The target is an AbrB/MazE/SpoVT family DNA-binding domain-containing protein from Euryarchaeota.

Target sequence: MEKQLKVRKNSTVEDGAVRLSTKLLEELGISAGDMIEVVNSHISKKMRVEELDWMSKKEIELNENEIKNLETKEKAYLTIRL

Starting antibody Fv, numbered sequentially along each chain: VH: QVQLKESGPGLVAPSQSLSITCTVSGFSLSSYSINWVRQPPGKGLEWLGMIYSSGNTYYNSALKSRLSISKDNSKSQVFLKMNSLHTDDTARYYCARYGADGKLYWGQGTTLTVSS VL: DIQMTQSPASLSASVGETVTITCRASGNIEDYLAWYQQKQGKSPQLLVYYASKLADGVPSRFSGSGSGTQYSLKINSLQPEDFGSYYCQHLDYKSRTFGGGTKLEIK

Folding the sequences together gives this model.
């Protein structure tokens, strides 16, 4: 299962992690702490899920280091795979 | 239809414990977090703590030693317990469900009076 | 723990005026901020989240702005139904401090 999500930078997200809404986690059948595959066209990385209850289910948050590692940018799209 | 309703004892003596129940309907506690907020009469809002769908809990650090939040998913209930009550714990107590995309649901709140 | 300093504590304004309420955070909160309106005797209602995103059904005369440690709620063309109390809240993953509130009264 794949989902495209819009990148938002947030420095409070830990290295190696992405932040997703609790609503999206429920729809995907995953939990905070799970590892998921995060993909930008030619790069794939397994990343730990952090949760946030009020966050948009259309967004994925990560810190600047991970944005650089995935060669993406704010408002671009990333794919998550289970 | 999403609803949250708080129920509690109304009046409690100082040094005793508070137990308030938030009963929810229209959604599953296995899918949503619940926050607790209080408001003393004529004063501002104070966040008390929360429980995530996972069961993870977090508390206002100033009150952490006196608070406990738990839930029973099968009963659609979230419980707030507060020990060692003072008269300044007199307030209206709310539970709230935060949601994605700008959605937020509050209960109507229940009043606790701490008085001898 | 992040402290939220909200100002002013009270504000009087006339219908049609524009008002601004501010919150200062004791550290960078990365736009993790919400604004609420509370009418007398009612539960709070969400106006803005993510510092600048308008909640569903909120009139466009409300707007949120700011970044880092400084955030504002602006109400253009104040209407009679806008009086009441306003609160900001830091909405961190595990800590959610409210500002002290602003009582908005109509002259």
């Amino acid at each position: 299962m794949e989902k495209q999500l819009k990148v938002r930078k947030n420095s409070t997200v830990e290295d190696g992690a992405v932040r997703l809404s609790t609503k999206l986690l429920e729809e995907l059948g995953i939990s905070a702490g799970d590892m998921i595959e995060v993909v930008n066209s030619h790069i794939s990385k397994k990343m730990r899920v952090e949760e946030l209850d009020w966050m948009s289910k259309k967004e994925i948050e990560l810190n600047e280091n991970e944005i650089k590692n995935l060669e993406t940018k704010e408002k671009a799209y990333l794919t998550i795979r289970l | 239809q999403v609803q949250l309703k708080e129920s509690g004892p109304g009046l409690v003596a100082p040094s005793q414990s508070l137990s308030i129940t938030c009963t929810v309907s229209g959604f599953s506690l296995s899918s949503y977090s619940i926050n607790w907020v209080r408001q003393p009469p004529g004063k501002g809002l104070e966040w008390l703590g929360m429980i995530y769908s996972s069961g993870n809990t977090y508390y206002n650090s100033a009150l952490k030693s006196r608070l406990s939040i738990s839930k029973d998913n099968s009963k659609s209930q979230v419980f707030l317990k507060m020990n060692s009550l003072h008269t300044d714990d007199t307030a209206r107590y709310y539970c709230a469900r935060y949601g994605a995309d700008g959605k937020l649901y509050w209960g109507q709140g229940t009043t606790l009076t701490v008085s001898s | 723990d992040i402290q939220m300093t909200q100002s002013p504590a009270s504000l009087s304004a006339s219908v049609g005026e524009t008002v601004t309420i501010t919150c200062r955070a004791s550290g960078n909160i990365e736009d993790y901020l919400a604004w609420y309106q509370q009418k007398q005797g009612k539960s709070p209602q969400l106006l803005v989240y993510y510092a600048s995103k308008l909640a569903d059904g909120v009139p466009s005369r409300f707007s949120g702005s700011g970044s880092g440690t400084q955030y504002s709620l602006k109400i253009n063309s104040l209407q009679p139904e806008d009086f009441g109390s306003y609160y900001c809240q830091h909405l961190d993953y595990k800590s959610r401090t409210f500002g002290g509130g602003t009582k908005l009264e109509i002259k």

All structures and binding effects here are computed, not measured.

## Variant 1

Our model estimates that heavy-chain Y to W at position 98 plus light-chain L to E at position 91 diminishes binding relative to the start, our first baseline. Both original residues lie against target W54. The variant has no reliable pose, but a carboxylate probably suits that ring less than leucine does.

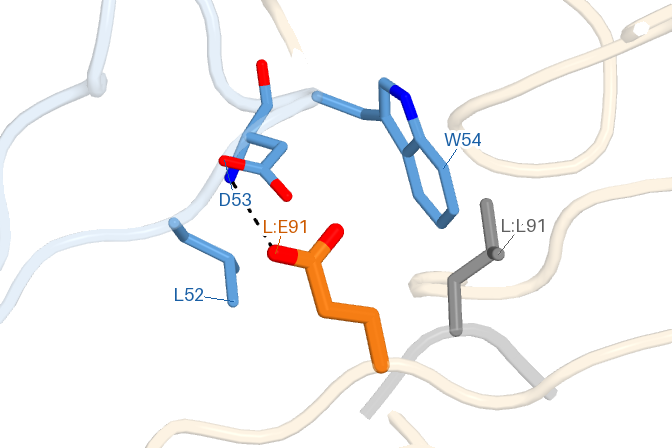
Light-chain L to E at position 91 near target L52, D53 and W54, with the old side chain gray, the new orange and the target blue. These views use one predicted model apiece and draw its polar contacts as dashes; the text counts only contacts that most of the models share.

## Variant 2

With heavy-chain N to Y at position 35 and light-chain Y to I at position 32, the complex is likely far looser. The asparagine hydrogen-bonds to target D53, and the original tyrosine to target N10, R19 and E61. The new geometry is uncertain, but an isoleucine side chain cannot make such bonds.

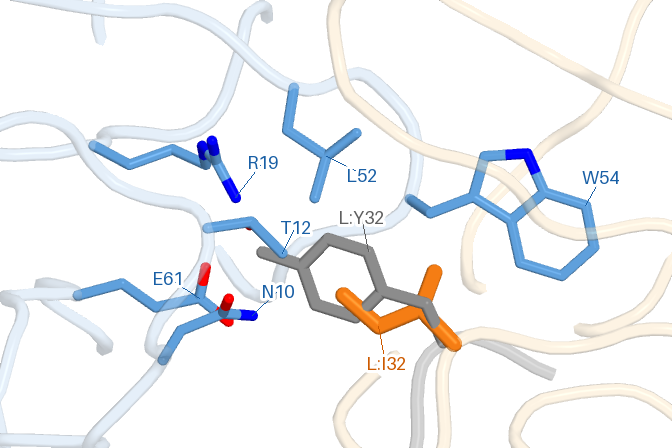
Light-chain Y to I at position 32, near target N10, R19 and E61.

## Variant 3

Engineered into the baseline, heavy-chain M to K at position 50 and Y to K at position 98 are predicted to loosen binding greatly. Both sites neighbor acidic target D53, yet no dependable pose emerges. Burying two charges and removing a ring from target W54 may outweigh any attraction.

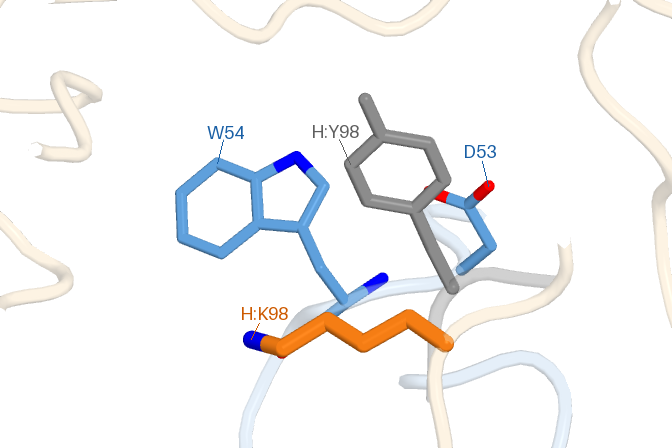
Heavy-chain Y to K at position 98, overlaid on the earlier pose beside target D53 and W54.

## Variant 4

Light-chain E to D at position 30 and Y to P at position 50 are predicted to leave a poorer binder. The glutamate hydrogen-bonds to target S11, while the tyrosine meets target R8, W54 and E61. Without a trustworthy pose, aspartate's shorter reach and proline's backbone constraint remain guesses at the cause.

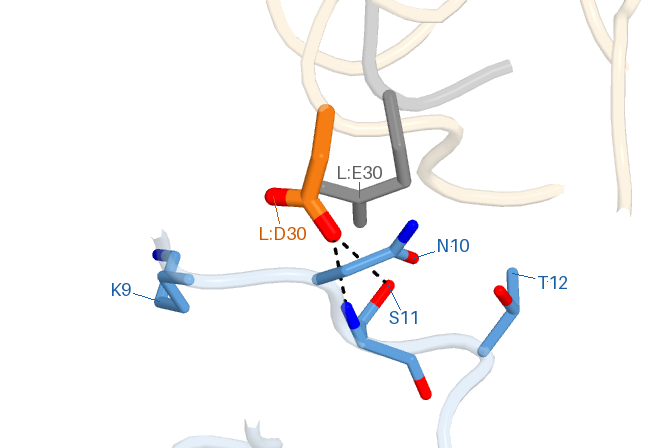
Light-chain E to D at position 30, near target K9, N10 and S11.

## Variant 5

With heavy-chain G to F at position 102 and light-chain Y to L at position 93, predicted affinity increases greatly. Where glycine has no lasting contact, phenylalanine extends from CDR-H3 onto target W54 and M55, plausibly burying hydrophobic surface. The leucine rests on target R19 and E51, whereas the tyrosine only grazes the target.

Heavy-chain G99 gains a backbone hydrogen bond to target D53, and light-chain E30 a salt bridge to target K9, though hydrogen bonds to target K23, S56 and R19 disappear. Both mutations enter the baseline, their separate contributions unknown.

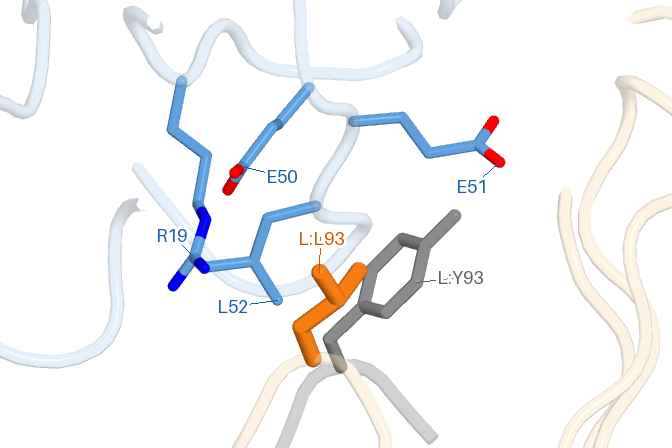
Light-chain Y to L at position 93, near target R19, E50 and E51.

## Variant 6

Our model estimates that heavy-chain G to M at position 99 plus light-chain E to Y at position 30 sharply diminishes binding. Methionine loses glycine's backbone bond to target D53, perhaps because the loop has little room for a side chain. Tyrosine still bonds to target S11 but gives up the salt bridge to target K9.

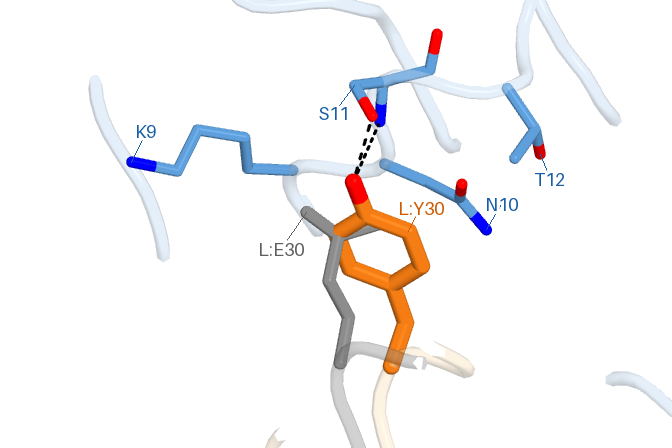
Light-chain E to Y at position 30, near target K9, N10 and S11.

## Variant 7

The complex bearing heavy-chain D to A at position 101 and light-chain Y to D at position 32 is likely much looser. Alanine sheds only glancing contacts. The new aspartate pairs with target R8 and bonds to target N10, but tyrosine's packing and its bond to target E61 vanish. An acid may sit poorly near that glutamate, even with a salt bridge.

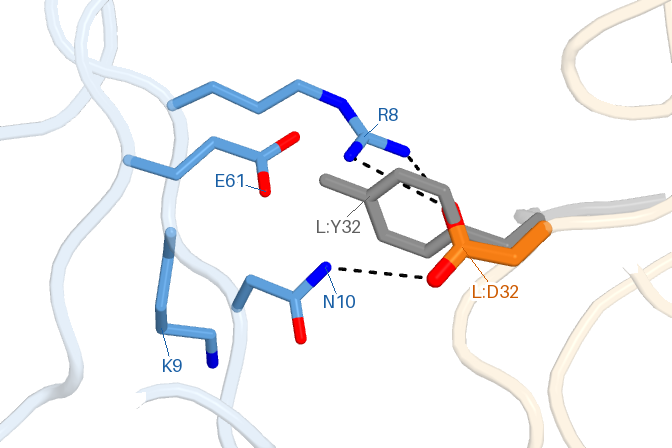
Light-chain Y to D at position 32, near target R8, N10 and E61.

## Variant 8

Added to the baseline, light-chain K to Y at position 94 and R to N at position 96 are expected to loosen binding severely. The lysine merely brushes target E14, but the arginine forms a salt bridge with target D53. Losing that pairing is the likelier cause, although the variant cannot be placed reliably.

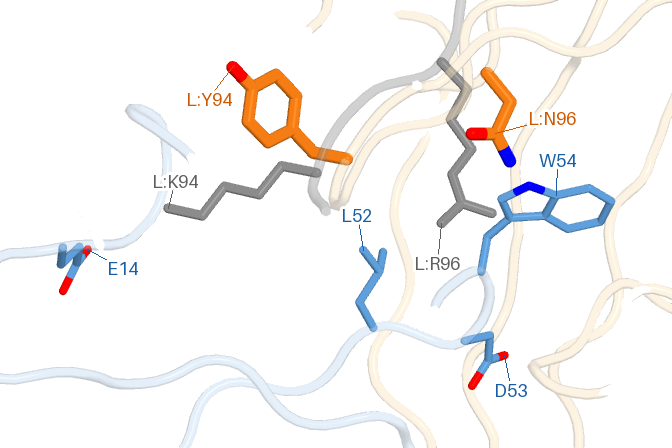
Light-chain K to Y at position 94 and R to N at position 96, near target E14 and D53.

## Variant 9

Light-chain D to L at position 92 and R to L at position 96 are predicted to make a far poorer binder. The aspartate's hydrogen bond to target T12 and the arginine's bridge to target D53 both disappear. Neither leucine packs firmly, suggesting that these CDR-L3 sites need polar groups.

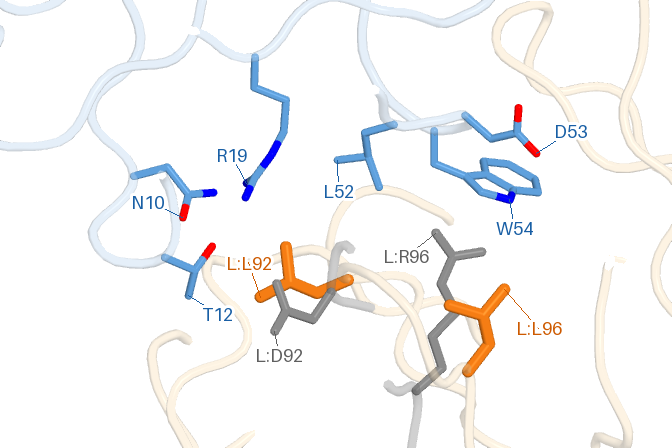
Light-chain D to L at position 92 and R to L at position 96, near target T12 and D53.

## Variant 10

With light-chain Y to F at position 32 and D to W at position 92, computed affinity decreases steeply. Phenylalanine lacks a hydroxyl to bond with target E61, and bulky tryptophan replaces the partner of target T12. Either could matter, and the new contacts are unresolved.

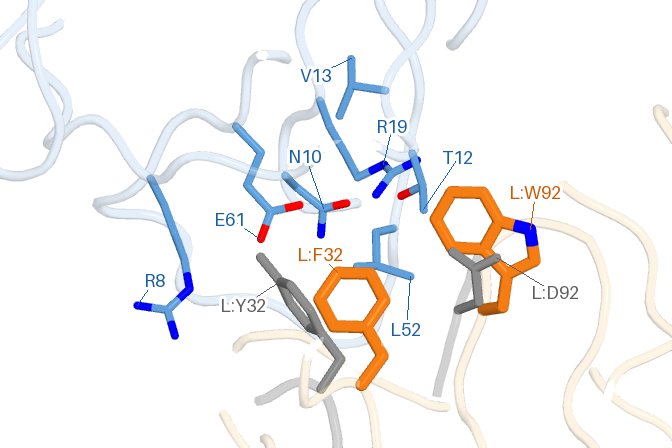
Light-chain Y to F at position 32 and D to W at position 92, near target T12 and E61.

## Variant 11

Our model estimates that heavy-chain A to S at position 100 plus light-chain L to I at position 91 boosts binding. Serine gives up alanine's packing on target K23 but keeps its backbone bond to target D53 and adds hydrogen bonds to the backbone of target D53 and M55. Isoleucine, like leucine, lies against target W54. The small hydroxyl is a plausible explanation, though not tested alone. Both mutations carry forward.

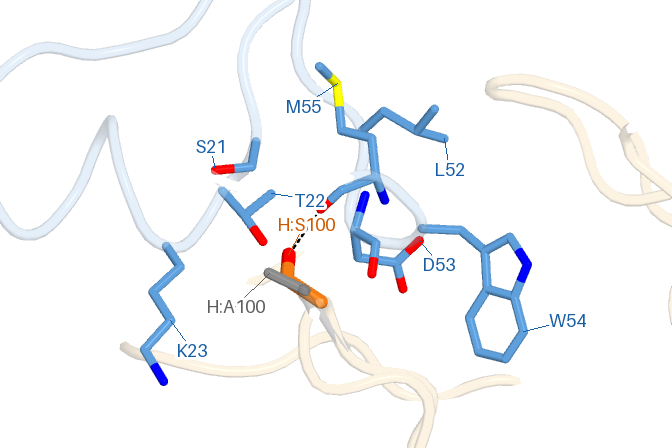
Heavy-chain A to S at position 100, near target K23, D53 and M55.

## Variant 12

With heavy-chain S to N at position 31 and light-chain D to E at position 31, the complex is likely looser than the new baseline's. Asparagine keeps the hydrogen bond to target E26 and adds packing, while either acid only skims target R8. These contacts do not explain the decline.

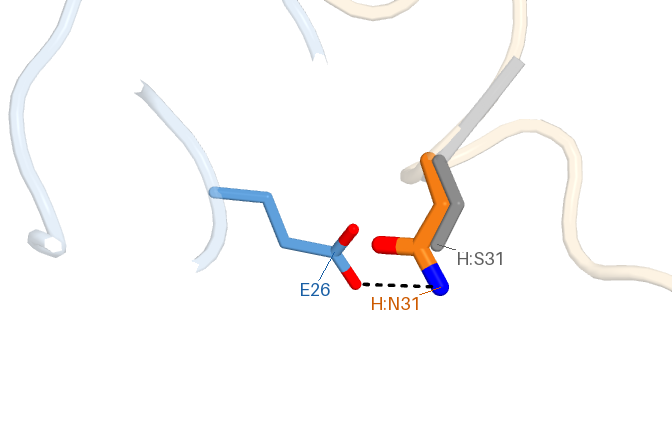
Heavy-chain S to N at position 31, beside target E26.

## Variant 13

Built into the baseline, light-chain L to Y at position 93 and R to N at position 96 are predicted to loosen binding greatly. They remove the leucine lying on target R19 and, again, the charge paired with target D53. No convincing pose results, but every replacement of this arginine accompanies a large loss.

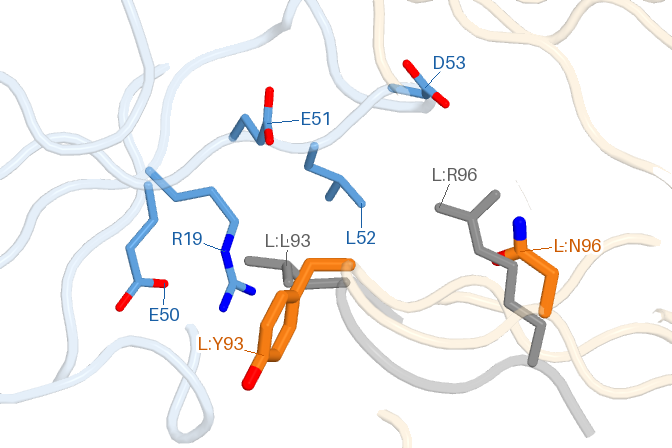
Light-chain L to Y at position 93 and R to N at position 96, near target R19 and D53.

## Variant 14

Heavy-chain G to D at position 99 and light-chain Y to R at position 50 are predicted to yield a poorer binder. Arginine reaches target E59 but puts positive charge beside target R8, where tyrosine packs without repulsion. Aspartate, like glycine here, hardly engages target D53, and heavy-chain S33 loses its bond to that residue. Like charges may hurt at both sites.

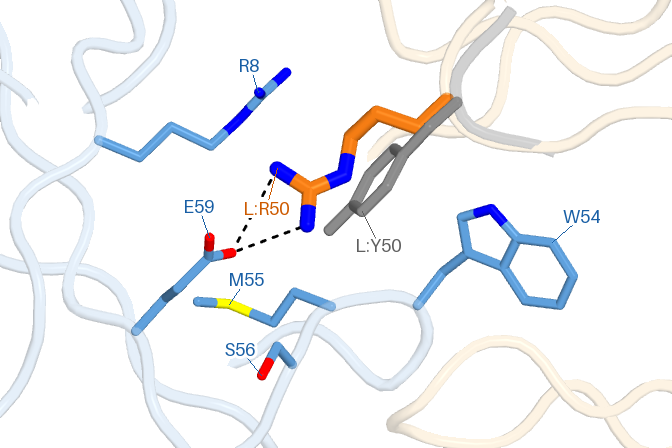
Light-chain Y to R at position 50, near target R8 and E59.

## Variant 15

With heavy-chain S to V at position 54 and light-chain Y to V at position 50, modelled affinity decreases sharply. Serine's hydrogen bond to target E51 and tyrosine's packing on target R8 fade to marginal contacts, presumably because valine lacks both hydroxyl and reach. Heavy-chain N56 also releases target E51.

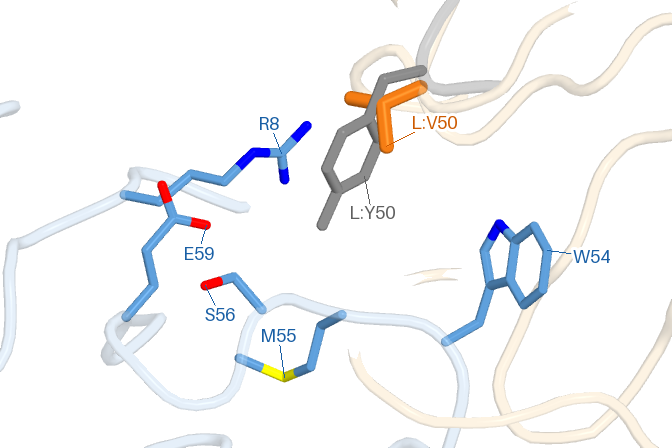
Light-chain Y to V at position 50, near target R8 and W54.

## Variant 16

Our model estimates that heavy-chain Y to L at position 98 plus S to N at position 100 diminishes binding. Leucine still touches target W54, and asparagine retains serine's bonds while adding one to target K23. Light-chain E30 loses its bridge to target K9, but the contacts offer no clear explanation.

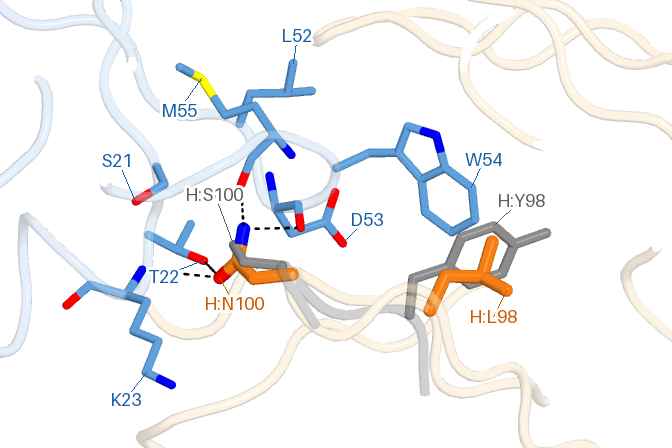
Heavy-chain Y to L at position 98 and S to N at position 100, near target K23, D53 and W54.

## Variant 17

The complex bearing heavy-chain Y to H at position 98 and L to F at position 104 is likely far looser. Histidine stays against target W54, and neither residue at heavy-chain position 104 steadily touches the target. A smaller ring or disturbed loop packing might be responsible, but the contacts cannot account for so large a drop.

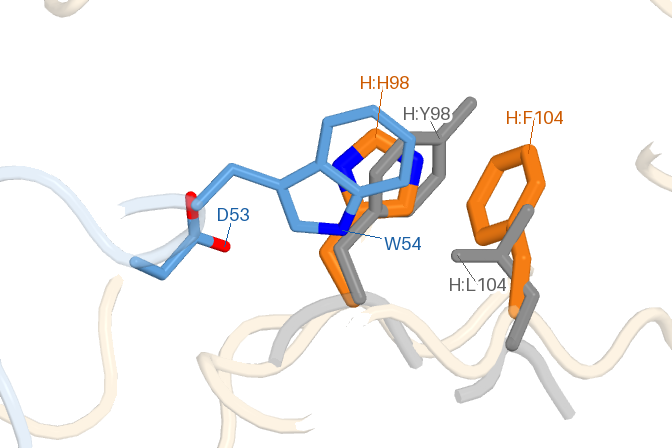
Heavy-chain Y to H at position 98 and L to F at position 104, with target D53 and W54.

## Variant 18

Engineered into the baseline, heavy-chain K to R at position 103 and light-chain Y to H at position 32 are predicted to tighten binding. Neither lysine nor arginine holds a target contact. Tyrosine bonds to target R8 and E61 and rests on N10, whereas histidine packs against all three and bonds to N10 and E61. A compact polar ring seems to suit this patch, though its effect is not isolated.

Light-chain K94 also gains a salt bridge to target E14, while light-chain E30 loses its bridge to target K9. Both mutations are kept.

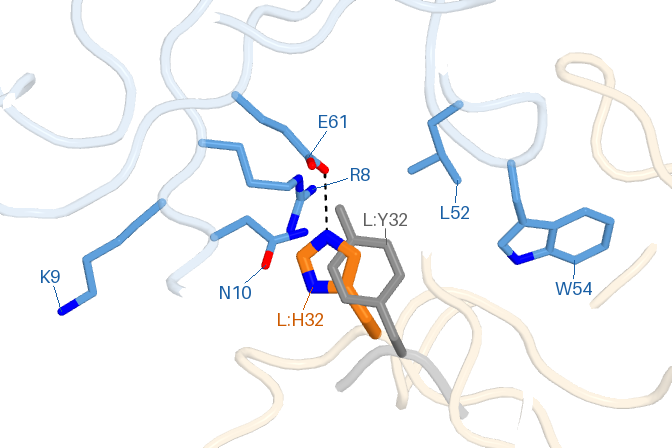
Light-chain Y to H at position 32, near target R8, N10 and E61.

## What the predictions favor

The best design, variant 18, also carries the mutations of variants 5 and 11 and is predicted to bind far better than the start.

Final sequence: VH: QVQLKESGPGLVAPSQSLSITCTVSGFSLSSYSINWVRQPPGKGLEWLGMIYSSGNTYYNSALKSRLSISKDNSKSQVFLKMNSLHTDDTARYYCARYGSDFRLYWGQGTTLTVSS VL: DIQMTQSPASLSASVGETVTITCRASGNIEDHLAWYQQKQGKSPQLLVYYASKLADGVPSRFSGSGSGTQYSLKINSLQPEDFGSYYCQHIDLKSRTFGGGTKLEIK

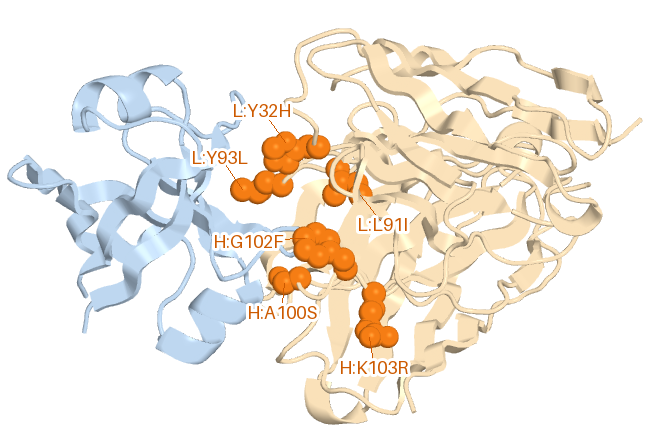
The final complex, with the target pale blue, the binder pale orange and side chains differing from the start as orange spheres.

The predictions favor an interface centered on target D53 and W54. Around W54, they prefer aromatic and hydrophobic side chains: heavy-chain Y98 and F102, and light-chain L46, Y49 and I91. For D53, they prefer the positive charge of light-chain R96 and the small hydroxyls of heavy-chain S33 and S100, with heavy-chain Y52 packed alongside.

Farther out, they favor a hydrogen-bonding ring at light-chain position 32, light-chain Y50 against target R8, and light-chain L93 against target R19. Polar partners appear useful for target T12 (light-chain D92) and E51 (heavy-chain S54 and N56).

They argue against replacing light-chain R96 or Y50, replacing heavy-chain Y98 or G99, and trading hydrogen-bonding side chains for hydrophobic ones. A new salt bridge is no guarantee of improvement, especially with a like charge nearby. Because every variant pairs two mutations, each single-position preference remains an inference.